Side-chain requirements of a minibinder for a Mycoplasmopsis NifU-type protein

The target is a Mycoplasmopsis protein containing the N-terminal domain of NifU, a family involved in iron-sulfur cluster assembly. The sequence used may be a single domain of it.

Target sequence: MSYNDAEKRDIIMSHYLKPKFKNLNLEEMGVEKFGESCSDYLKFSYQVENNTIKNLIFNGNGCAFFLASTDLLCEKLNSMTIEQSQQFIEVYEKFLQGIEITEDEKTTLGKLAVFDNVKKHHNRLNCCTMLTKPLKNELFNK

The starting design is a helical minibinder of 66 residues.

Starting sequence: ESYRFHIELLRERVRELRRRGGSREEIVDAIREFIEVFDMFDDPGDPEFREMVREVREIFREEVLQ

In silico complex, binder last:
Amino acid sequence: MSYNDAEKRDIIMSHYLKPKFKNLNLEEMGVEKFGESCSDYLKFSYQVENNTIKNLIFNGNGCAFFLASTDLLCEKLNSMTIEQSQQFIEVYEKFLQGIEITEDEKTTLGKLAVFDNVKKHHNRLNCCTMLTKPLKNELFNK
Amino acid sequence: ESYRFHIELLRERVRELRRRGGSREEIVDAIREFIEVFDMFDDPGDPEFREMVREVREIFREEVLQ
């Protein structure tokens, strides 16, 4: 279950240029996060119904890795329970850091596995965790 | 083929940015990021890659310099 370089490029570019979960009308009540470099900006909102994440959407601007990873994360996290999302985010962040994960865990990442070379592009690691950092604070800090 | 599909998506995004009053800098950044991502994964010596870069520069001329 690995993607070649052309597949990784295509997946990143498609979700960068035409994200499915980006909503330009995201209202004032969304959670905001600013990037360390001042170039990335994230606003997102979600609902929790029966311990399940619903309607997770975002707006913002930044690099291709930020927009693509955020869109793909929204696609995966929607309809997960809080516990499922916690497990998934843990696996994803270990993967980005180069910490070994199992083949089954890599399969659950799906298209997010395209970010396996992010350490070679040092400034992109923070872009790929722009959503996960505040979401963990919102959902798991209780 | 993959290049042409993504070049058309870039053109749509640049036009959307213009319609929303996006700054010239936002448009330039989108174009630069497009080329940079392809450069990370593709061979710059490939004739198809070079043609993609020429087409993207034409988008810049059409949408930014106008």
């Amino acid at each position: 279950m690995s993607y070649n370089d052309a597949e990784k490029r295509d997946i990143i570019m498609s979700h960068y240029l035409k994200p499915k979960f980006k909503n330009l009308n995201l209202e004032e009540m969304g959670v905001e996060k600013f990037g360390e470099s001042c170039s990335d900006y994230l606003k997102f909102s979600y609902q929790v119904e029966n311990n399940t994440i619903k309607n997770l959407i975002f707006n913002g601007n930044g690099c291709a890795f930020f927009l693509a990873s955020t869109d793909l994360l929204c696609e995966k996290l929607n309809s997960m329970t809080i516990e499922q999302s916690q497990q998934f985010i843990e696996v994803y962040e270990k993967f980005l850091q180069g910490i070994e994960i199992t083949e089954d865990e890599k399969t659950t990442l799906g298209k997010l596995a395209v970010f396996d070379n992010v350490k070679k592009h040092h400034n992109r690691l923070n872009c790929c965790t722009m959503l996960t950092k505040p979401l963990k604070n919102e959902l798991f800090n209780k | 083929e993959s290049y042409r599909f993504h070049i058309e998506l870039l053109r749509e995004r640049v036009r959307e940015l213009r319609r929303r009053g996006g700054s010239r800098e936002e448009i330039v950044d989108a174009i630069r990021e497009f080329i940079e991502v392809f450069d990370m994964f593709d061979d710059p010596g490939d004739p198809e890659f070079r043609e993609m870069v020429r087409e993207v520069r034409e988008i810049f001329r059409e949408e930014v310099l106008q």

The site follows a target helix from Asp5 to Leu17, which presents Ile12, Met13, Tyr16 and Leu17 among charged neighbours. It extends to Lys18 and Leu24, the segment from Asn61 to Phe65, and His121 and Arg124. All structures and outcomes described here are computed rather than measured. Each variant is made from, and compared with, the best design so far, called the working design.

1. E33L replaces a glutamate in the binder's second helix that packs against target Tyr16, Cys63 and Ala64, hydrogen-bonds to the Ala64 backbone and pairs with Arg124. The edit is expected to hurt greatly. Leucine still touches Tyr16 and Cys63 but makes neither polar interaction, suggesting that this position needs a hydrogen-bonding tip.

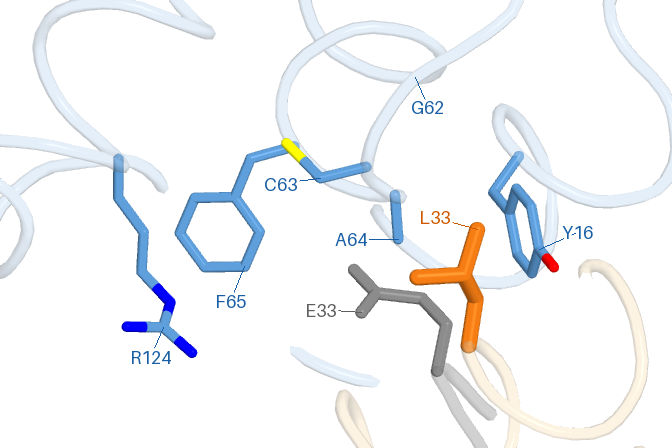
E33L beside target Tyr16, Cys63, Ala64 and Arg124, with the old side chain gray, the new one orange and target residues blue. Only one of the repeated predictions is pictured each time, with dashes for its possible hydrogen bonds; some don't hold up in repeat predictions, and the text doesn't count them.

2. R4D, M40E and D42G are combined. Binder Arg4 has no steady contact, Met40 lies against target Phe65, His121 and Arg124, and Asp42 forms a salt bridge with target Arg9. The variant is predicted to bind worse. Glu40 pairs with Arg124, but binder Glu33 and Glu36 lose their bridges to it, and Gly42 releases Arg9. The net loss of charge pairs may be responsible.

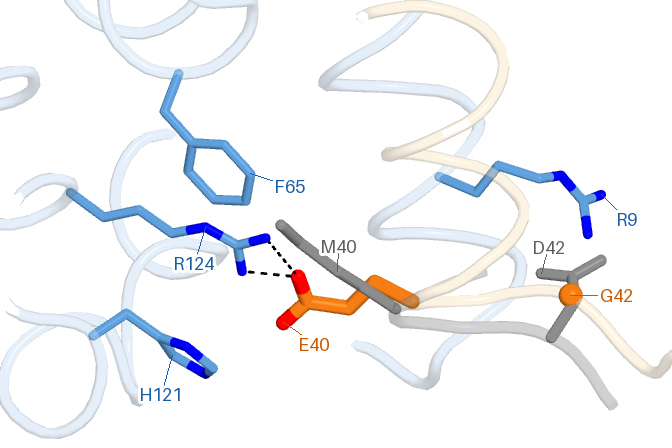
M40E and D42G with target Arg9, Phe65, His121 and Arg124.

3. F5H, R20Y, F34R and V37Y alter both contacting helices. Binder Phe5 grazes target Ser14, Arg20 rests on Leu24, Phe34 covers Met13 and Leu17, and Val37 meets Met13. The predicted effect is strongly negative, and no reliable binding arrangement emerges. Placing a charge and a bulky ring against the nonpolar patch around Met13 is a plausible cause.

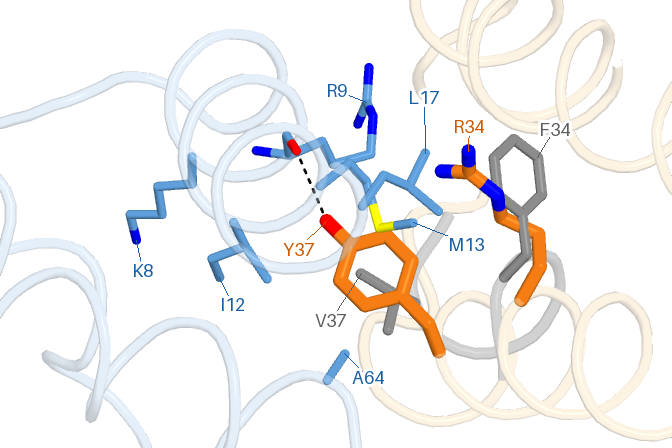
V37Y and F34R near target Ile12, Met13 and Leu17.

4. The next variant carries L10A, A30R, E36D and D42Q. Binder Leu10 and Ala30 lightly touch target Leu17 and Tyr16, respectively, while Glu36 pairs with target Arg124 and Asp42 with Arg9. Affinity is expected to fall sharply. The binder cannot be placed with confidence, so crowding by its new Arg30 and weakened salt bridges are only possible explanations.

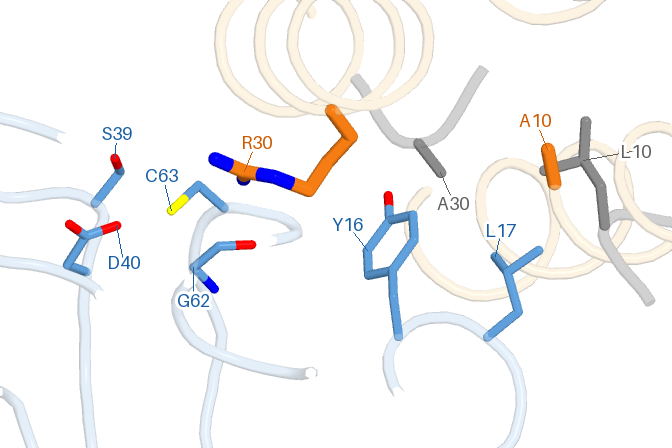
A30R and L10A near target Tyr16, Leu17, Gly62 and Cys63.

5. F34Y adds a hydroxyl to the binder ring that covers target Met13 and Leu17. This is expected to hurt. Tyrosine keeps both contacts, so the cost may lie in bringing a polar group into a nonpolar setting without a partner.

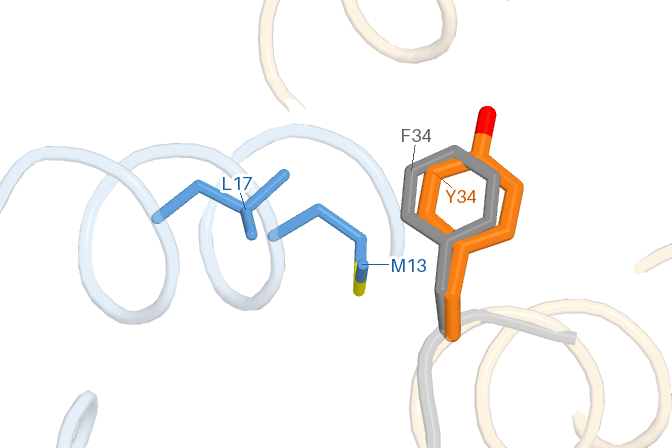
F34Y against target Met13 and Leu17.

6. R13P removes a first-helix arginine that packs against target Leu17 and lies near the like charge of target Lys22. The variant is predicted to bind worse. Proline only brushes Leu17, and because it cannot donate a backbone hydrogen bond, it probably disturbs the helix.

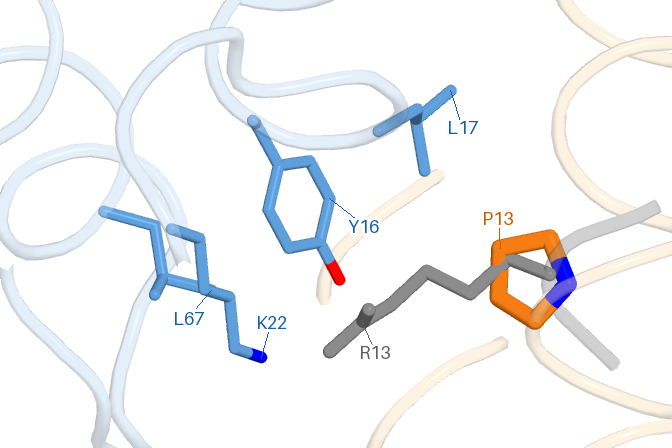
R13P near target Tyr16, Leu17 and Lys22.

7. S2N, R13A and F38W come together. Binder Ser2 hydrogen-bonds to target Asp10, Arg13 sits by target Leu17 and Lys22, and Phe38 touches Arg9 and Met13. The predicted effect is positive, and this becomes the working design. Asn2 keeps the hydrogen bond and adds packing, while Trp38 rests on Arg9. Ala13 removes the likely repulsion and, unlike proline, suits a helix. Each may contribute.

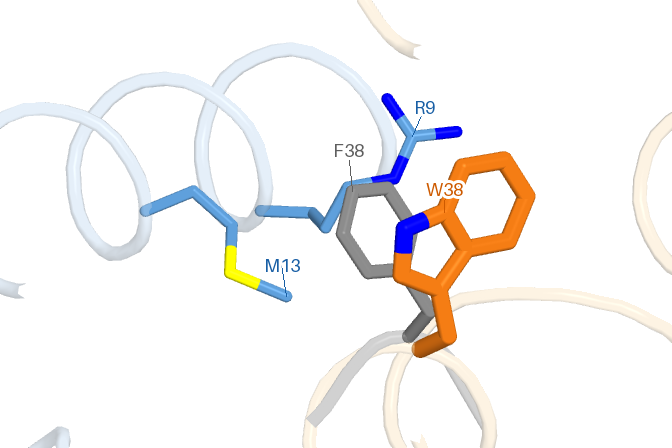
F38W beside target Arg9 and Met13.

8. E1Q, A30V, E33Q and M40E follow. Binder Glu1 has no steady partner, Ala30 grazes target Tyr16, Glu33 engages Tyr16, Cys63, Ala64 and Arg124, and Met40 touches Phe65 and Arg124. The set is expected to enhance affinity, and all four edits are carried forward.

Gln33 preserves the hydrogen bond to the Ala64 backbone that leucine could not make. Glu40 takes over the pairing with Arg124 from binder residues 33 and 36, Val30 lightly reaches target Leu17, and binder Val37 adds contacts with target Arg9 and Ile12. One acid facing Arg124 may be enough. M40E also appeared in the unfavorable variant 2, so its own contribution is unresolved.

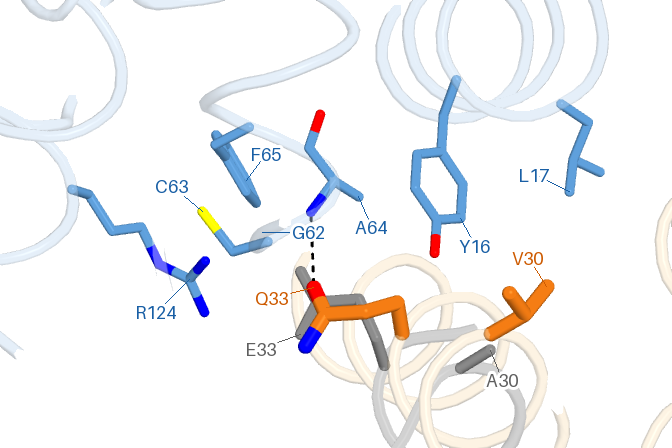
E33Q and A30V with target Tyr16, Leu17, Cys63, Ala64 and Arg124.

9. V37E puts an acid in place of the binder valine nestled against target Arg9, Ile12 and Met13. The variant is predicted to bind far worse. The binder adopts a different pose, in which Glu37 touches target Cys63, bonds through backbone with Asn123 and pairs with Arg124. The original niche apparently does not accommodate a carboxylate.

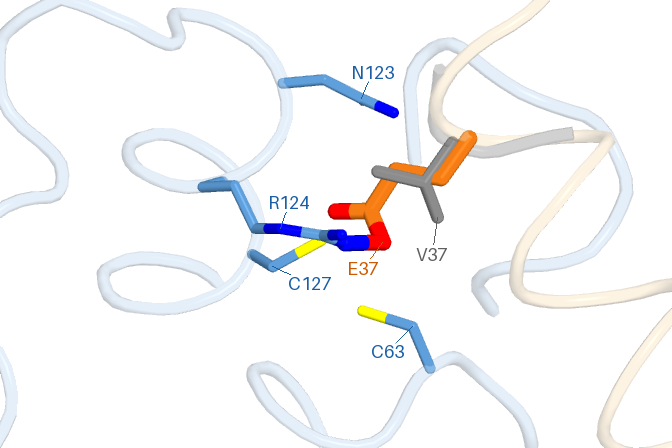
V37E with target Cys63, Asn123 and Arg124, the two designs superimposed.

10. V30T, E40K, F41Y and D42N are applied together. Binder Val30 skims target Tyr16 and Leu17, Glu40 touches Phe65 and pairs with Arg124, and Asp42 pairs with Arg9. Binder Phe41 sits among target Asp5, Lys8, Arg9, Ile12 and Phe65. The predicted effect is strongly negative.

Lys40 now sets a positive charge beside Arg124, Asn42 offers Arg9 only a hydrogen bond, and Tyr41 loses Phe65. Thr30 packs on Tyr16, but binder His6 loses hydrogen bonds to target Ser14 and the Asp10 backbone. Poorer charge matching is a likely factor.

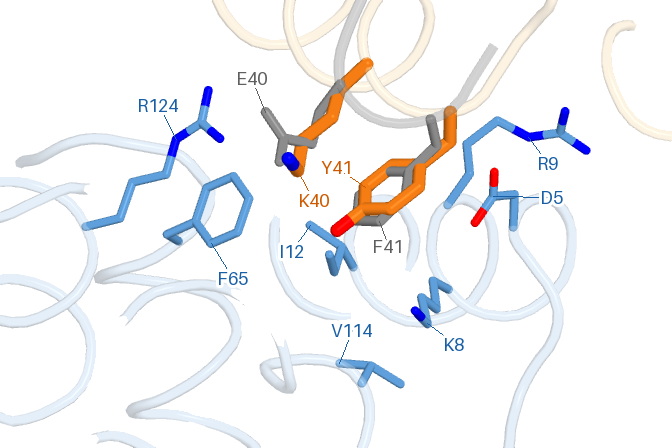
F41Y and E40K with target Lys8, Arg9, Ile12, Phe65 and Arg124.

11. L9M changes a first-helix leucine whose only packing partner in the working design is target Leu17. The edit is expected to help and is retained. Methionine spreads across target Met13, Ser14, Leu17 and Lys18, probably because its long, flexible chain follows the helix surface better. The gain comes although binder His6, which now also touches target Arg9, gives up its bonds to Ser14 and the Asp10 backbone.

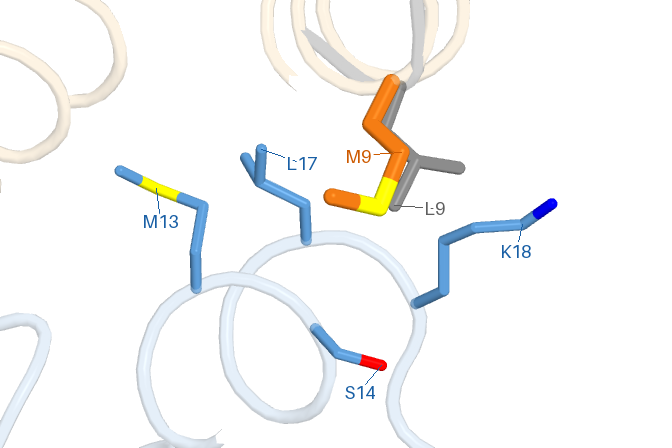
L9M along target Met13, Ser14, Leu17 and Lys18.

12. Q1M, E26D, D29E and F41L are combined. Binder Gln1 has no steady contact, Glu26 and Asp29 graze target Asn61 and Tyr16, respectively, and Phe41 occupies its site between the target helix and Phe65. Predicted binding is essentially unchanged, and the working design stays. Leu41 loses target Ile12 and Phe65, while Met1 gains backbone hydrogen bonds with Arg9 and Asp10. These changes may cancel, or both may be minor.

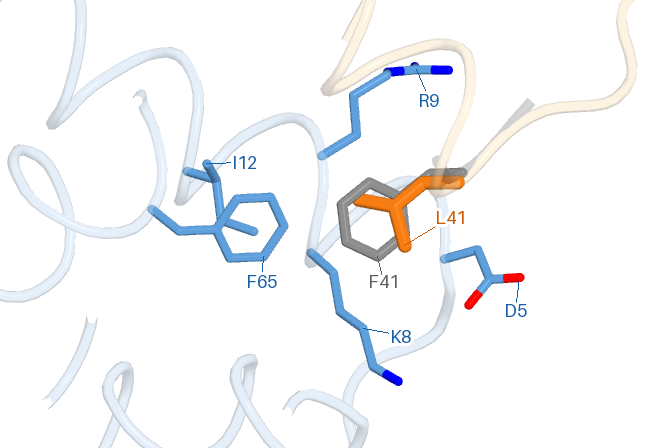
F41L among target Asp5, Lys8, Arg9, Ile12 and Phe65.

13. H6V, M9L and F60V form the next variant. Binder His6 packs against target Arg9, Asp10 and Met13 and hydrogen-bonds to Asp10, Met9 spans the surface from Met13 to Lys18, and Phe60 has no steady target contact. The edits are expected to reduce affinity. Val6 loses the hydrogen bond and Arg9, and Leu9 misses Met13, so a looser fit of the first helix is the likely cause.

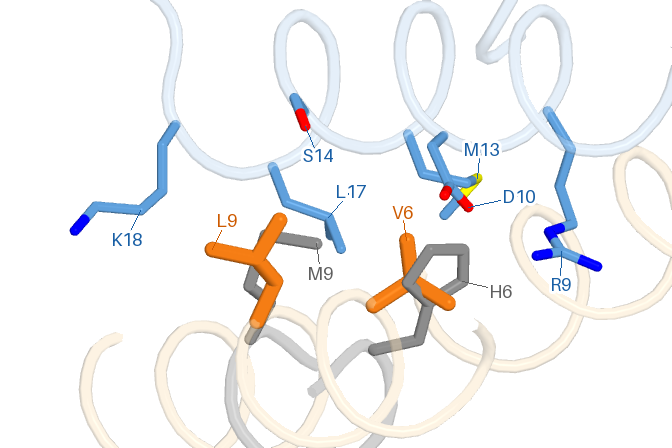
H6V and M9L facing target Arg9, Asp10, Met13, Leu17 and Lys18.

14. H6V is now made alone, removing the histidine that contacts target Arg9, Asp10 and Met13. It is expected to hurt greatly. Valine touches Asp10 and Met13 without a hydrogen bond, while binder Met9 slips off Met13 and Arg20 leaves target Leu24. Histidine thus seems to help seat the whole helix. The contacts do not clearly explain why the penalty exceeds that of variant 13.

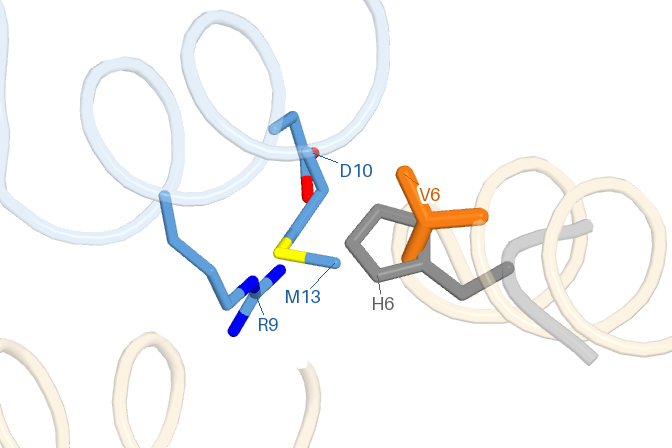
H6V beside target Arg9, Asp10 and Met13.

15. E8R reverses the charge of a first-helix residue with no steady target contact. The predicted effect is negative. The arginine also finds no partner, while binder Met9 loses target Met13 and Trp38 gains it. Any effect is presumably indirect, and the contacts do not establish its cause.

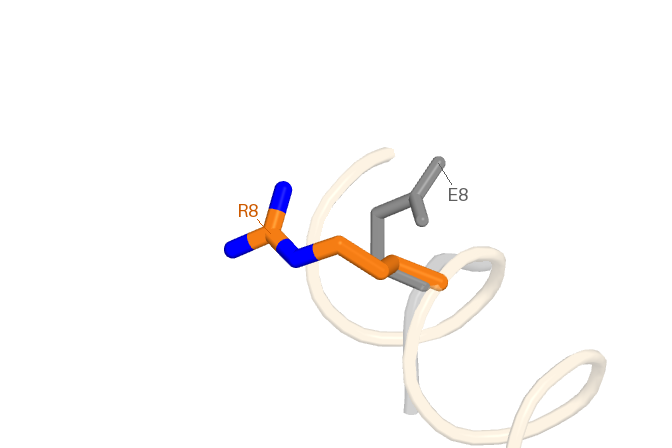
E8R on the binder, with no target residue close enough to be drawn.

16. E12W, A13I, Q33G and F41K are introduced together. Binder Glu12 pairs with target Lys18, Ala13 brushes Leu17, Gln33 bonds to the Ala64 backbone, and Phe41 packs around Lys8, Arg9, Ile12 and Phe65. The variant is predicted to bind much worse, with no dependable pose. It removes two polar links and puts lysine near positive target residues, any of which could matter.

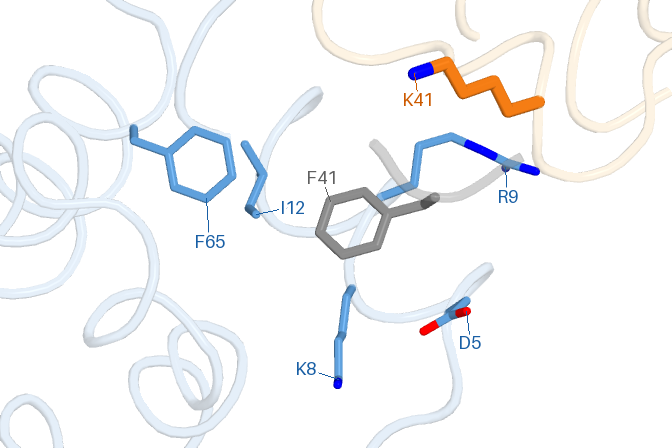
F41K with target Lys8, Arg9, Ile12 and Phe65, the two designs superimposed.

17. R50K exchanges basic residues in the binder's third helix, where the arginine has no steady target contact. The predicted effect is neutral, and the edit is not kept. Lysine likewise makes no contact, as might be expected for a conservative change away from the interface.

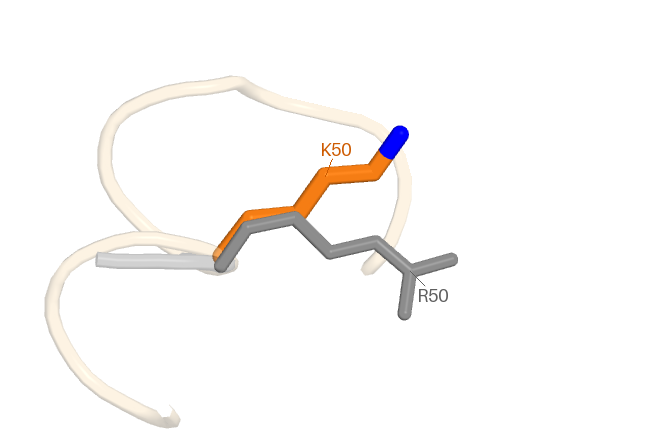
R50K on the binder, with no target residue within drawing range.

18. H6V and M9L are joined by Q33E. Binder His6 bonds to target Asp10, Met9 covers Met13 through Lys18, and Gln33 packs against Tyr16 and Cys63 while bonding to Ala64. The combination is expected to reduce affinity. Glu33 reproduces the glutamine's contacts, whereas Val6 and Leu9 show the same losses as in variant 13, which points to that shared pair.

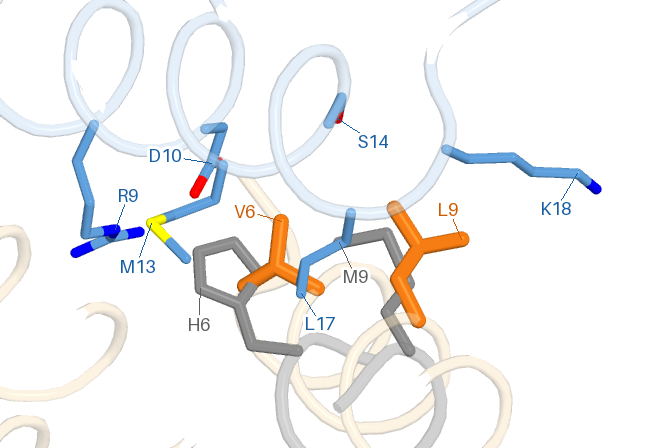
M9L and H6V against target Arg9, Asp10, Met13, Ser14 and Leu17.

19. M9S, L10M, R20E and F34R are combined. Binder Met9 and Phe34 both cover target Met13 and Leu17, Leu10 touches Leu17, and Arg20 rests on Leu24. The predicted effect is strongly negative, and the complex has no well-defined arrangement. Serine and arginine probably leave the nonpolar patch poorly covered. F34R also occurs in variant 3, with a similar result, but is never tested alone.

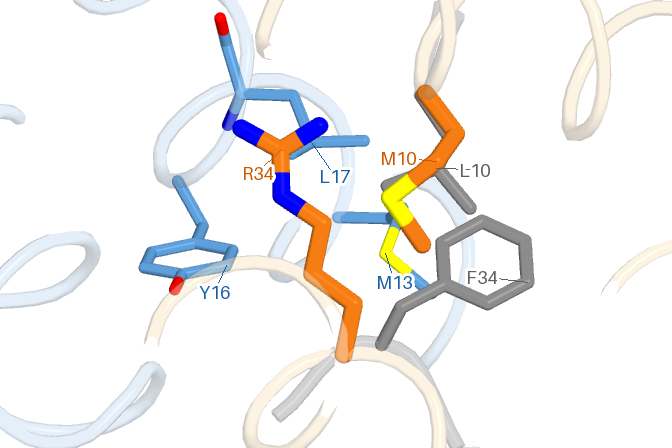
F34R and L10M near target Met13, Tyr16 and Leu17, the two designs superimposed.

The best design overall is variant 11, which carries E1Q, S2N, L9M, R13A, A30V, E33Q, F38W and M40E. It is predicted to bind far better than the starting design, with a confidently modelled interface.

Final sequence: QNYRFHIEMLREAVRELRRRGGSREEIVDVIRQFIEVWDEFDDPGDPEFREMVREVREIFREEVLQ

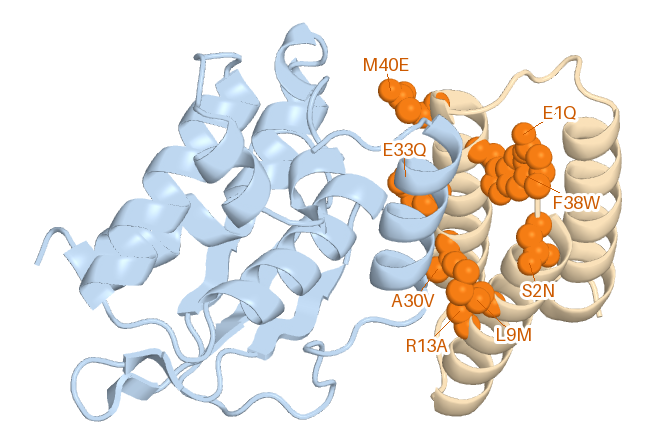
The final complex, with the target pale blue, the binder pale orange and side chains that differ from the start as orange spheres.

The predictions favor nonpolar cover for target Ile12, Met13 and Leu17. On the binder, this means methionine over leucine at position 9, phenylalanine over tyrosine at 34 and valine over glutamate at 37. Phe41 extends the cover to target Phe65, although leucine is tolerated there alongside other edits.

Around this patch, the predictions favor binder His6 bonding to target Asp10, and glutamine or glutamate at 33 bonding to the Ala64 backbone. Acids at binder positions 12, 40 and 42 meet target Lys18, Arg124 and Arg9, though none is tested in isolation. They disfavor charges on the nonpolar patch, aliphatic replacements at 6 or 33, proline at 13, arginine at 8 and, less certainly, positive side chains facing the target's arginines and lysines.